The site on this plasmid stabilisation system protein from Mannheimia haemolytica posed a problem of mixed chemistry. Its largely helical surface put greasy side chains, including leucines and isoleucines, right beside a series of glutamates. An antibody Fv had to cover the hydrophobic patches without stranding the acids, which are costly to take out of water. Nothing here was made or assayed, and every structure and binding effect is a prediction.

Target sequence: MPKKLHNIYYTEEALIDLENIAISVSEFTGYASSGIRILEELENSINNLAIFPTMGVKGAIINTRELYHNGYRIVCEVKENEISIITIVHCSRLYP

Starting Fv: VH: QVQLVQSGSELKKPGASVKVSCKASGYTFTTSLMNWVRQAPGQGLEWMGWINPSTGKPTYAQGFTGRFVFSLDTSVSTAYLQISSLKAEDTAVYYCARALFILHGGRLQFGYFDVWGQGTTVTVSS VL: DIQMTQSPSTLSASVGDRVTITCRASQSIDDFLAWYQQKPGKAPKLLIYKASSLQSGVPSRFSGSGSGTEFTLTISSLQPDDFATYYCQQVYSMSLTFGQGTKLEIK

In silico complex, binder last:
Amino acid sequence: MPKKLHNIYYTEEALIDLENIAISVSEFTGYASSGIRILEELENSINNLAIFPTMGVKGAIINTRELYHNGYRIVCEVKENEISIITIVHCSRLYP
Amino acid sequence: QVQLVQSGSELKKPGASVKVSCKASGYTFTTSLMNWVRQAPGQGLEWMGWINPSTGKPTYAQGFTGRFVFSLDTSVSTAYLQISSLKAEDTAVYYCARALFILHGGRLQFGYFDVWGQGTTVTVSS
Amino acid sequence: DIQMTQSPSTLSASVGDRVTITCRASQSIDDFLAWYQQKPGKAPKLLIYKASSLQSGVPSRFSGSGSGTEFTLTISSLQPDDFATYYCQQVYSMSLTFGQGTKLEIK
């Protein structure tokens, strides 16, 4: 049956998080290609929210949901026709 | 329109310093790495390194870890290259260039330079 | 560092010719390669990214191919605007490097 597709919006904080994840992974491996791969994987996981907006778990902060991929916590807010990606943090870091 | 506009050409003597500016417009300055590229007269392109506008952290290529300093002023969306103790071999055109970072509908492009400044000629002569 | 070697260093050709420029990497860089065009006195312009993807606004007569260690830039029918110097660039490692350049001259 038709599913209502949600528009995915990245906040400025989330875009900065993605860039810094790519830089950090690339510095650890010595290869920029490693950072590109992890960004592609995170984007693919996020894009599944357009089809399945309630996937993941109820977030630690009210009105958020959390999706986990490759040791990263993806924090989003789901609204009627929109999903806002709020932040992306490594699971080893404190959150909130 | 995404644009990088650099400061004007400089004529300097050996031992002096120079600071080249690169002002960005048309995009969110903090979402793309800013690179510096050198081209000596009649020679090819040489990557000098980048600076991350979101953290202020520079990364220098080998050979550029001494007299070359990258800096930023995010309040005016401007990157700077400072060269101290200028030598004749520093004579070159210096470019700033934005690393492309695209989500949605494209592959993430880390390190591809899709927008360049017009270049700043620094001439060092006695 | 990953060395990028272009051939030929200089190429003379006529309008309408099919032109091929080669770039070789000292180790595999998968498809993490860009091609740039530079005219005298001007900044470089991105033509091709990820070995074969055409940058927006670049004429379709330009194409890129290759992966691993060998890459080619092809201009299917050379135009007067295409006389320039061409550079390849690897973006596989954190130490970005350019090829030495190929100058394409009018015959």
């Amino acid at each position: 049956m038709p599913k209502k597709l949600h528009n995915i919006y990245y906040t400025e904080e989330a875009l900065i998080d993605l860039e810094n994840i790519a830089i950090s992974v690339s510095e650890f491996t010595g290869y920029a290609s490693s950072g590109i791969r992890i960004l592609e994987e995170l984007e693919n996981s996020i894009n599944n929210l357009a089809i399945f907006p309630t996937m993941g778990v109820k977030g630690a902060i009210i009105n958020t949901r959390e999706l986990y991929h490759n040791g990263y916590r993806i924090v989003c807010e789901v609204k009627e026709n929109e999903i806002s990606i709020i932040t992306i943090v490594h699971c080893s870091r404190l959150y909130p | 329109q995404v644009q990088l506009v650099q400061s004007g050409s400089e004529l300097k003597k050996p031992g002096a310093s120079v600071k080249v500016s690169c002002k960005a417009s048309g995009y969110t300055f903090t979402t793309s790495l800013m690179n510096w590229v050198r081209q000596a007269p009649g020679q090819g392109l040489e990557w000098m390194g980048w600076i991350n506008p979101s953290t202020g952290k520079p990364t220098y290529a080998q050979g550029f870890t001494g007299r070359f300093v990258f800096s930023l002023d995010t309040s005016v969306s401007t990157a700077y290259l400072q060269i101290s103790s200028l030598k004749a071999e520093d004579t070159a055109v210096y470019y700033c260039a934005r690393a492309l970072f695209i989500l949605h509908g494209g592959r993430l492009q880390f390190g591809y330079f899709d927008v360049w400044g017009q270049g700043t000629t620094v001439t060092v002569s006695s | 560092d990953i060395q990028m070697t272009q051939s030929p260093s200089t190429l003379s050709a006529s309008v309408g010719d099919r032109v091929t420029i080669t770039c070789r990497a000292s180790q595999s860089i998968d498809d993490f390669l860009a091609w740039y065009q530079q005219k005298p006195g001007k900044a470089p312009k991105l033509l091709i990214y990820k070995a074969s993807s055409l940058q927006s606004g670049v004429p379709s007569r330009f194409s890129g191919s290759g992966s691993g260690t060998e890459f080619t830039l092809t201009i299917s029918s050379l135009q007067p605007d295409d006389f320039a110097t061409y550079y390849c660039q690897q973006v596989y490692s954190m130490s970005l490097t350019f090829g030495q350049g190929t100058k394409l001259e009018i015959k």

Numbering runs sequentially along each chain. Binder residues are marked VH or VL, and unmarked residues belong to the target. Each trial was compared with the parent, the best design up to that point.

## Trial 1: VH 33

Alanine in place of VH Leu33, in CDR-H1, was predicted to impair binding. The leucine had rested against Ile23 while its backbone hydrogen-bonded to Glu19. The variant could not be placed reliably on the target, so its contacts offered no explanation, and the starting design remained the parent.

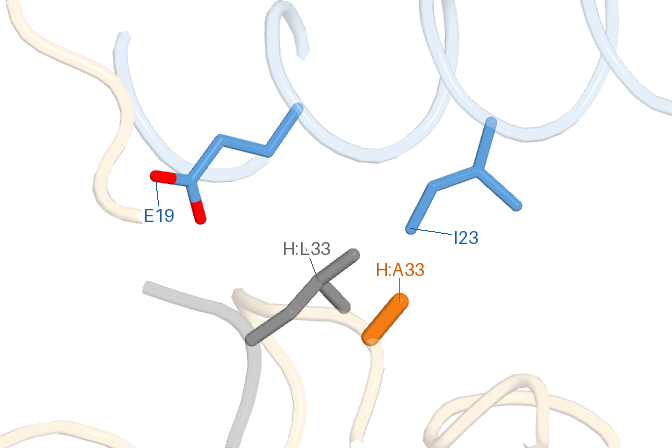
Alanine in place of VH Leu33 near Glu19 and Ile23, with the old side chain gray, the new one orange and target residues blue. Only one of the repeated predictions is pictured each time, with dashes for its possible hydrogen bonds; some don't hold up in repeat predictions, and the text doesn't count them.

## Trial 2: VH 52, VL 32 and VL 93

With arginine in place of VH Asn52, tyrosine in place of VL Phe32 and lysine in place of VL Ser93, the modelled complex was likely tighter. In CDR-H2, the asparagine had hydrogen-bonded to Asn20. The longer arginine instead lay along Ile23 and formed a salt bridge with Glu27, suiting both halves of this surface. VH Ser54 and VH Thr59 gained hydrogen bonds to Glu19 and Glu27, respectively.

The VL positions kept their partners, Ser33 and Ile36 for the tyrosine and Tyr31 for the lysine. No substitution could be credited individually, and all three entered the new parent.

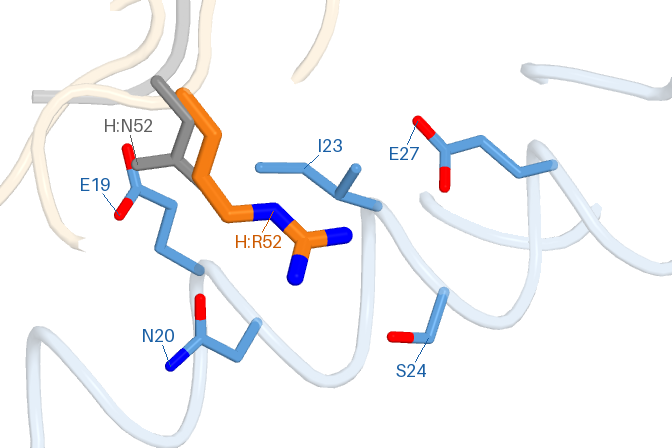
Arginine in place of VH Asn52, with Asn20, Ile23, Ser24 and Glu27.

## Trial 3: VH 52 and VL 32

After tyrosine was put in place of VH Arg52 and tryptophan in place of VL Tyr32, the predicted affinity was far lower. Tyrosine could not reproduce the salt bridge to Glu27, and tryptophan meant a larger ring where the parent met Ser33 and Ile36. Crowding was plausible, but no dependable binding geometry emerged to test the idea. Both were dropped.

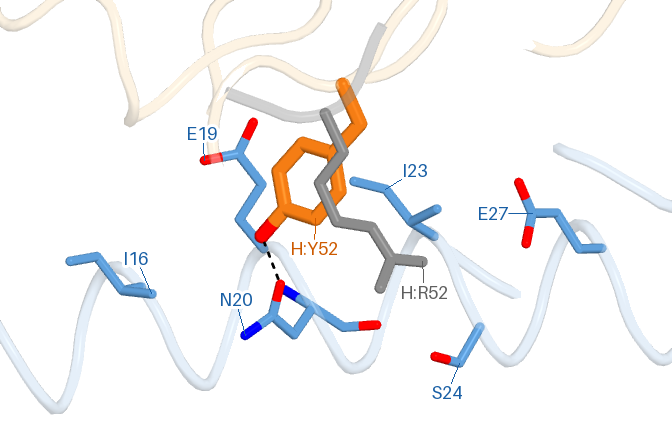
Tyrosine in place of VH Arg52, with Asn20, Ile23, Ser24 and Glu27 among the surrounding residues.

## Trial 4: VH 52 and VH 102

Valine in place of VH Arg52, with threonine in place of VH Ile102, was classed as neutral for predicted affinity. Valine kept the Ile23 contact without the salt bridge, and threonine gave up the isoleucine's packing on Tyr10 and Leu15. Elsewhere in CDR-H3, VH Phe101 picked up Leu18 and Leu39, and VH Leu103 picked up Tyr10, perhaps compensating. The salt bridge thus seemed dispensable in this combination. The parent was retained.

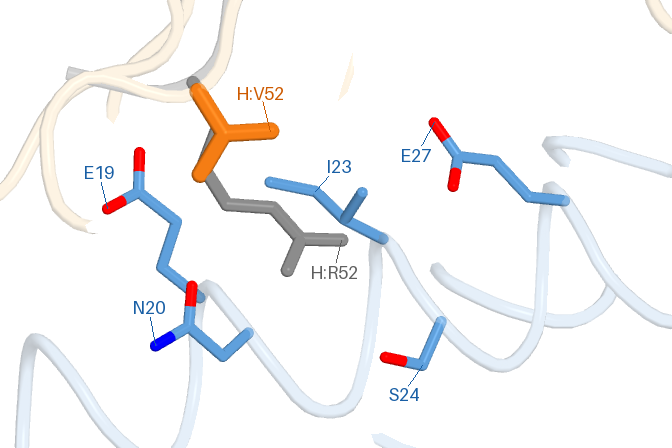
Valine in place of VH Arg52, with Ile23, Glu27 and neighboring residues.

## Trial 5: VH 30 and VH 99

Arginine in place of VH Thr30 and aspartate in place of VH Ala99 together moved the computed affinity up. The threonine had only grazed Ile16 and Glu19, whereas arginine packed against Ile16 and paired with Glu12. VH 99, in CDR-H3, made no consistent contact in either form. The arginine was the more obvious explanation, though the trial did not separate the two. Both were carried forward.

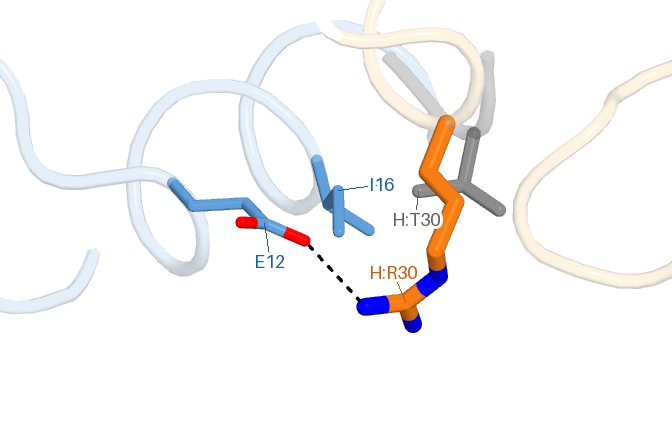
Arginine in place of VH Thr30, with Glu12 and Ile16.

## Trial 6: VH 33

The variant with alanine in place of VH Leu33, now built on the updated parent, was expected to bind more avidly. The backbone hydrogen bond to Glu19 survived and the Ile23 contact went, while VH Tyr112 gained packing on Ile36 and VL Met94 on Ala32. VH Asp99 came close to Glu19, a pairing of like charges that did not prevent the gain.

With VH Arg52 now covering Ile23, the leucine may have become expendable, its removal letting the Fv settle differently. The same substitution had lost in trial 1, so its value depended on the background. This variant became the parent.

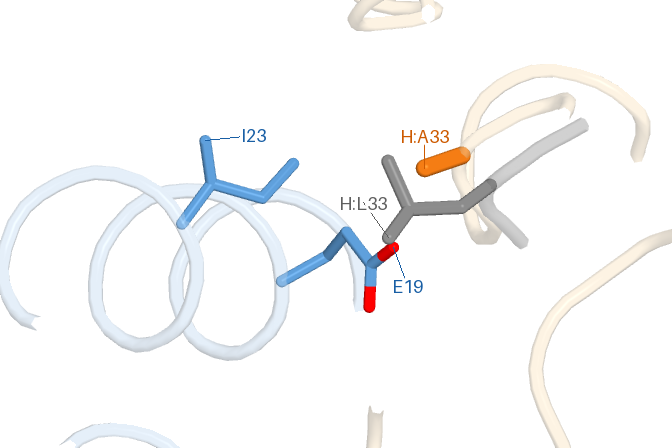
Alanine in place of VH Leu33, with Glu19 and Ile23.

## Trial 7: VH 99, VH 110 and VL 93

Introduced together, tryptophan in place of VH Asp99, methionine in place of VH Phe110 and proline in place of VL Lys93 severely impaired predicted binding. The phenylalanine had nestled among Ala22, Ile23, Ser26, Ala32 and Ile36, but methionine merely brushed Leu39. Proline traded the lysine's Tyr31 contact for Ala32. Tryptophan removed the like charge near Glu19 yet hardly reached that residue, and the VH Ala33 hydrogen bond to it disappeared.

Emptying the phenylalanine's hydrophobic niche seemed the likeliest cost, although any of the three could have contributed. None was kept.

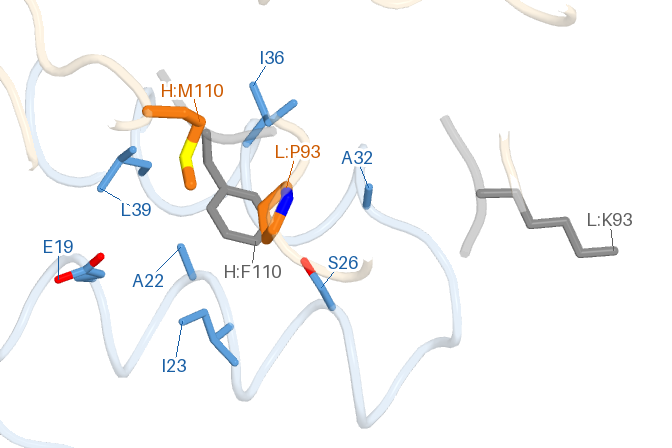
Methionine in place of VH Phe110 and proline in place of VL Lys93, with Ala22, Ile23, Ser26, Ala32, Ile36 and Leu39.

## Trial 8: VH 108

With proline in place of VH Leu108, the modelled complex was likely looser. The CDR-H3 leucine had packed on Leu39 and Glu43 and made a backbone hydrogen bond to Glu43. Proline kept that packing and added Glu40, but lost the hydrogen bond. It has no amide hydrogen to donate and restricts the backbone, which probably outweighed the extra contact. The leucine stayed.

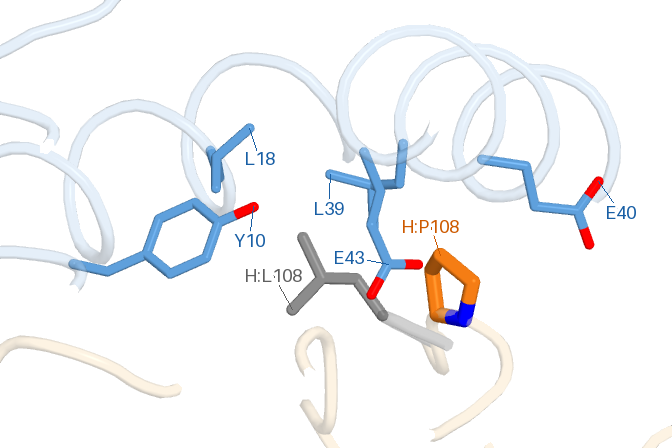
Proline in place of VH Leu108, with Leu39, Glu40 and Glu43.

## Trial 9: VL 96

After arginine was put in place of VL Leu96, the predicted affinity fell sharply. The CDR-L3 leucine had only skimmed Ala32, and arginine found no lasting partner on the target. Hydrogen bonds shifted across VH: VH Ala33 lost Glu19, VH Thr59 lost Glu27, VH Arg52 moved from Ser24 to Asn20, and VH Ser54 gained Glu19. This part of CDR-L3 usually lies against VH, so an unpaired charge may have disturbed how the domains met the target. The parent stood.

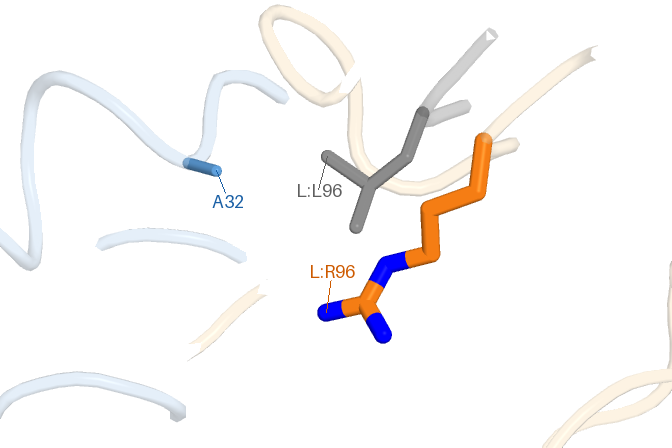
Arginine in place of VL Leu96, with Ala32.

## Trial 10: VH 32, VH 103 and VL 32

Proline in place of VH Ser32, valine in place of VH Leu103 and tryptophan in place of VL Tyr32 were predicted to be strongly affinity-reducing as a set. Each kept its predecessor's partners: Glu19, faintly, for proline, Tyr10 and Leu15 for valine, and Ser33 and Ile36 for tryptophan. Elsewhere, VH Thr31 left Leu15 and VH Tyr112 left Ile36, but the contacts did not account for so large a drop. Tryptophan at VL 32 had also featured in trial 3, making it a suspect without isolating it. All three were discarded.

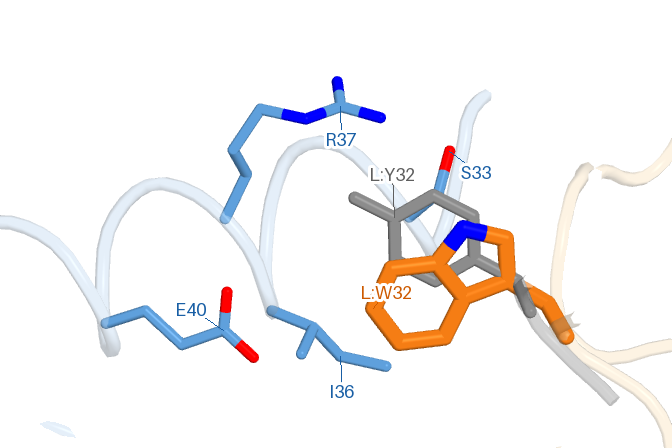
Tryptophan in place of VL Tyr32, with Ser33, Ile36, Arg37 and Glu40.

## Trial 11: VH 28, VH 30 and VL 96

Serine in place of VH Thr28, leucine in place of VH Arg30 and methionine in place of VL Leu96 left the computed affinity essentially flat. Leucine still covered Ile16 but lost the arginine's salt bridge, which in this parent went to Glu13. Serine stayed against Glu12 and added a hydrogen bond, possibly offsetting that loss. Methionine, uncharged like the leucine it replaced, only skimmed Ala32. The parent was unchanged.

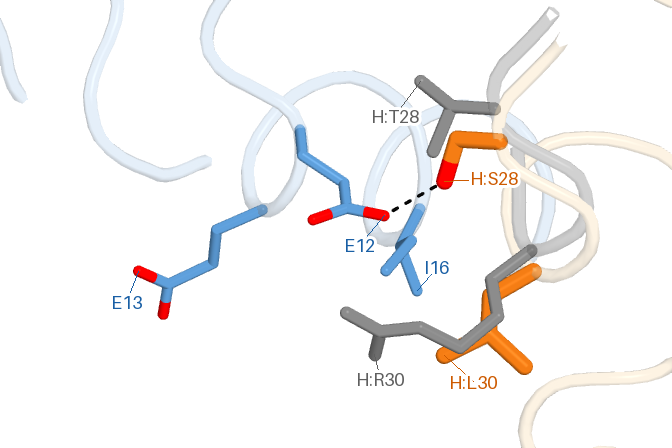
Leucine in place of VH Arg30 and serine in place of VH Thr28, with Glu12, Glu13 and Ile16.

## Trial 12: VH 108 and VL 94

The variant with proline in place of VH Leu108 and leucine in place of VL Met94 was expected to bind less avidly. Proline again packed on Leu39 and Glu43 without the backbone hydrogen bond. In CDR-L3, leucine preserved the packing and main-chain hydrogen bond with Gly30 while exchanging Ala32 for Ser26. Given trial 8, proline alone could explain the decline. Neither was adopted.

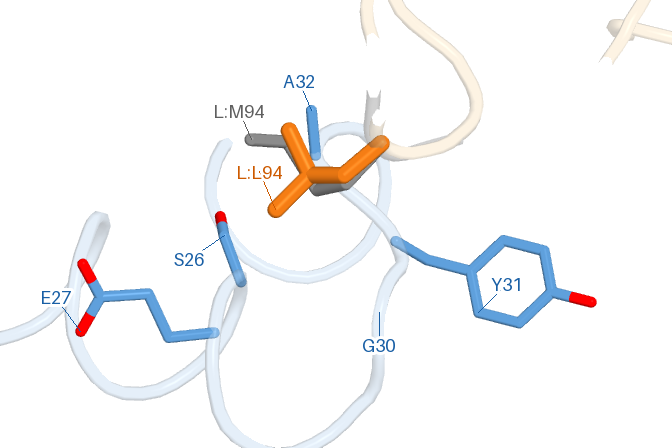
Leucine in place of VL Met94, with Ser26, Gly30 and Ala32.

## Trial 13: VH 102

Swapped into the parent, leucine in place of VH Ile102 did not appreciably alter predicted binding. By this stage the isoleucine had no persistent target contact, and its isomer made none either. The isoleucine was retained.

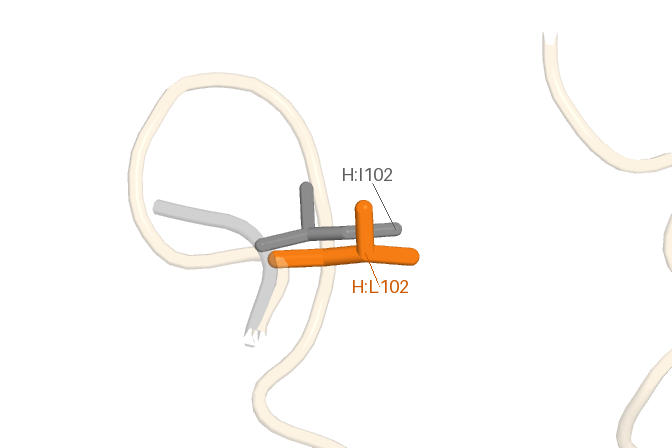
Leucine in place of VH Ile102, with no target residue near enough to draw.

## Trial 14: VH 102 and VL 94

With leucine in place of both VH Ile102 and VL Met94, the modelled complex was likely no different from the parent's. VH 102 remained off the target, and VL Leu94 again held Gly30 and touched Ser26 instead of Ala32. A main-chain hydrogen bond can survive a change of side chain, which may explain the tolerance. This pointed further to proline as the liability in trial 12. The parent was kept.

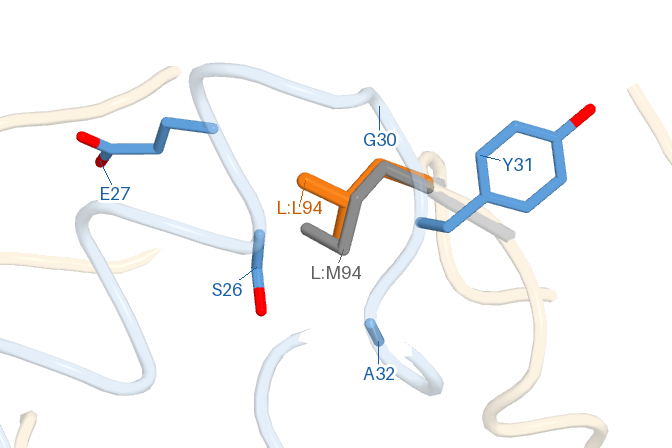
Leucine in place of VL Met94, with Ser26, Gly30, Tyr31 and Ala32.

## Trial 15: VH 32

With asparagine in place of VH Ser32, the predicted affinity was about the same. Both small polar residues made only glancing contact with Glu19, so the extra length apparently bought nothing. The serine stayed.

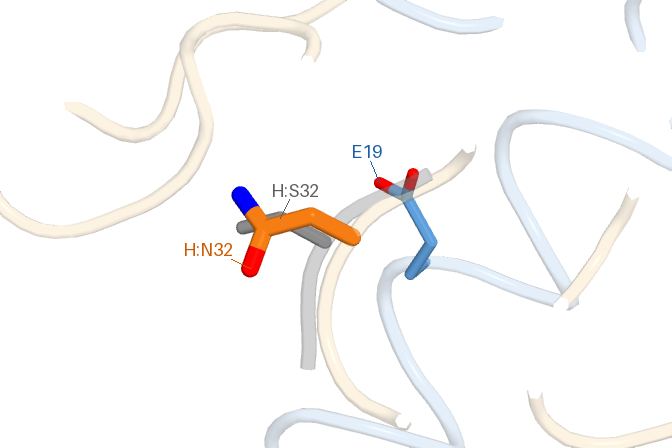
Asparagine in place of VH Ser32, with Glu19.

## The final design

The best design was the parent from trial 6, carrying VH Arg30, VH Ala33, VH Arg52, VH Asp99, VL Tyr32 and VL Lys93. It was predicted to bind far better than the start, with a confidently modelled interface.

Final Fv: VH: QVQLVQSGSELKKPGASVKVSCKASGYTFRTSAMNWVRQAPGQGLEWMGWIRPSTGKPTYAQGFTGRFVFSLDTSVSTAYLQISSLKAEDTAVYYCARDLFILHGGRLQFGYFDVWGQGTTVTVSS VL: DIQMTQSPSTLSASVGDRVTITCRASQSIDDYLAWYQQKPGKAPKLLIYKASSLQSGVPSRFSGSGSGTEFTLTISSLQPDDFATYYCQQVYKMSLTFGQGTKLEIK

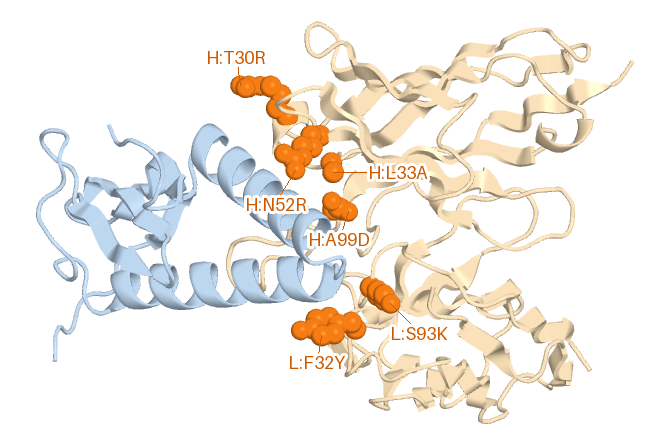
The whole final complex, with the target pale blue, the binder pale orange and side chains that differ from the start as orange spheres.

The predictions favored hydrophobic coverage anchored by backbone hydrogen bonds. VH Phe110 supplied an aromatic ring between Ile23 and Ile36, VH Phe101 and VH Leu103 covered Leu15, and VH Leu108 covered Leu39 while its backbone engaged Glu43. VL Tyr32 rested on Ser33 and Ile36, and VL 91, 92 and 94 paired main chain to main chain with Gly30, Ala32 and Ser33.

At VH 30 and VH 52, the favored designs used arginines that lay across an isoleucine and reached a glutamate, although aliphatic replacements held level in combination with other substitutions. Alanine was preferred at VH 33 only after the earlier gains were in place. VH 32, VH 102 and VL 94 tolerated conservative changes.

The clearest things to avoid, on these predictions, were proline at VH 108 and arginine at VL 96. Tryptophan at VL 32 and loss of the VH 110 ring also warranted caution, though each was tried only alongside other substitutions.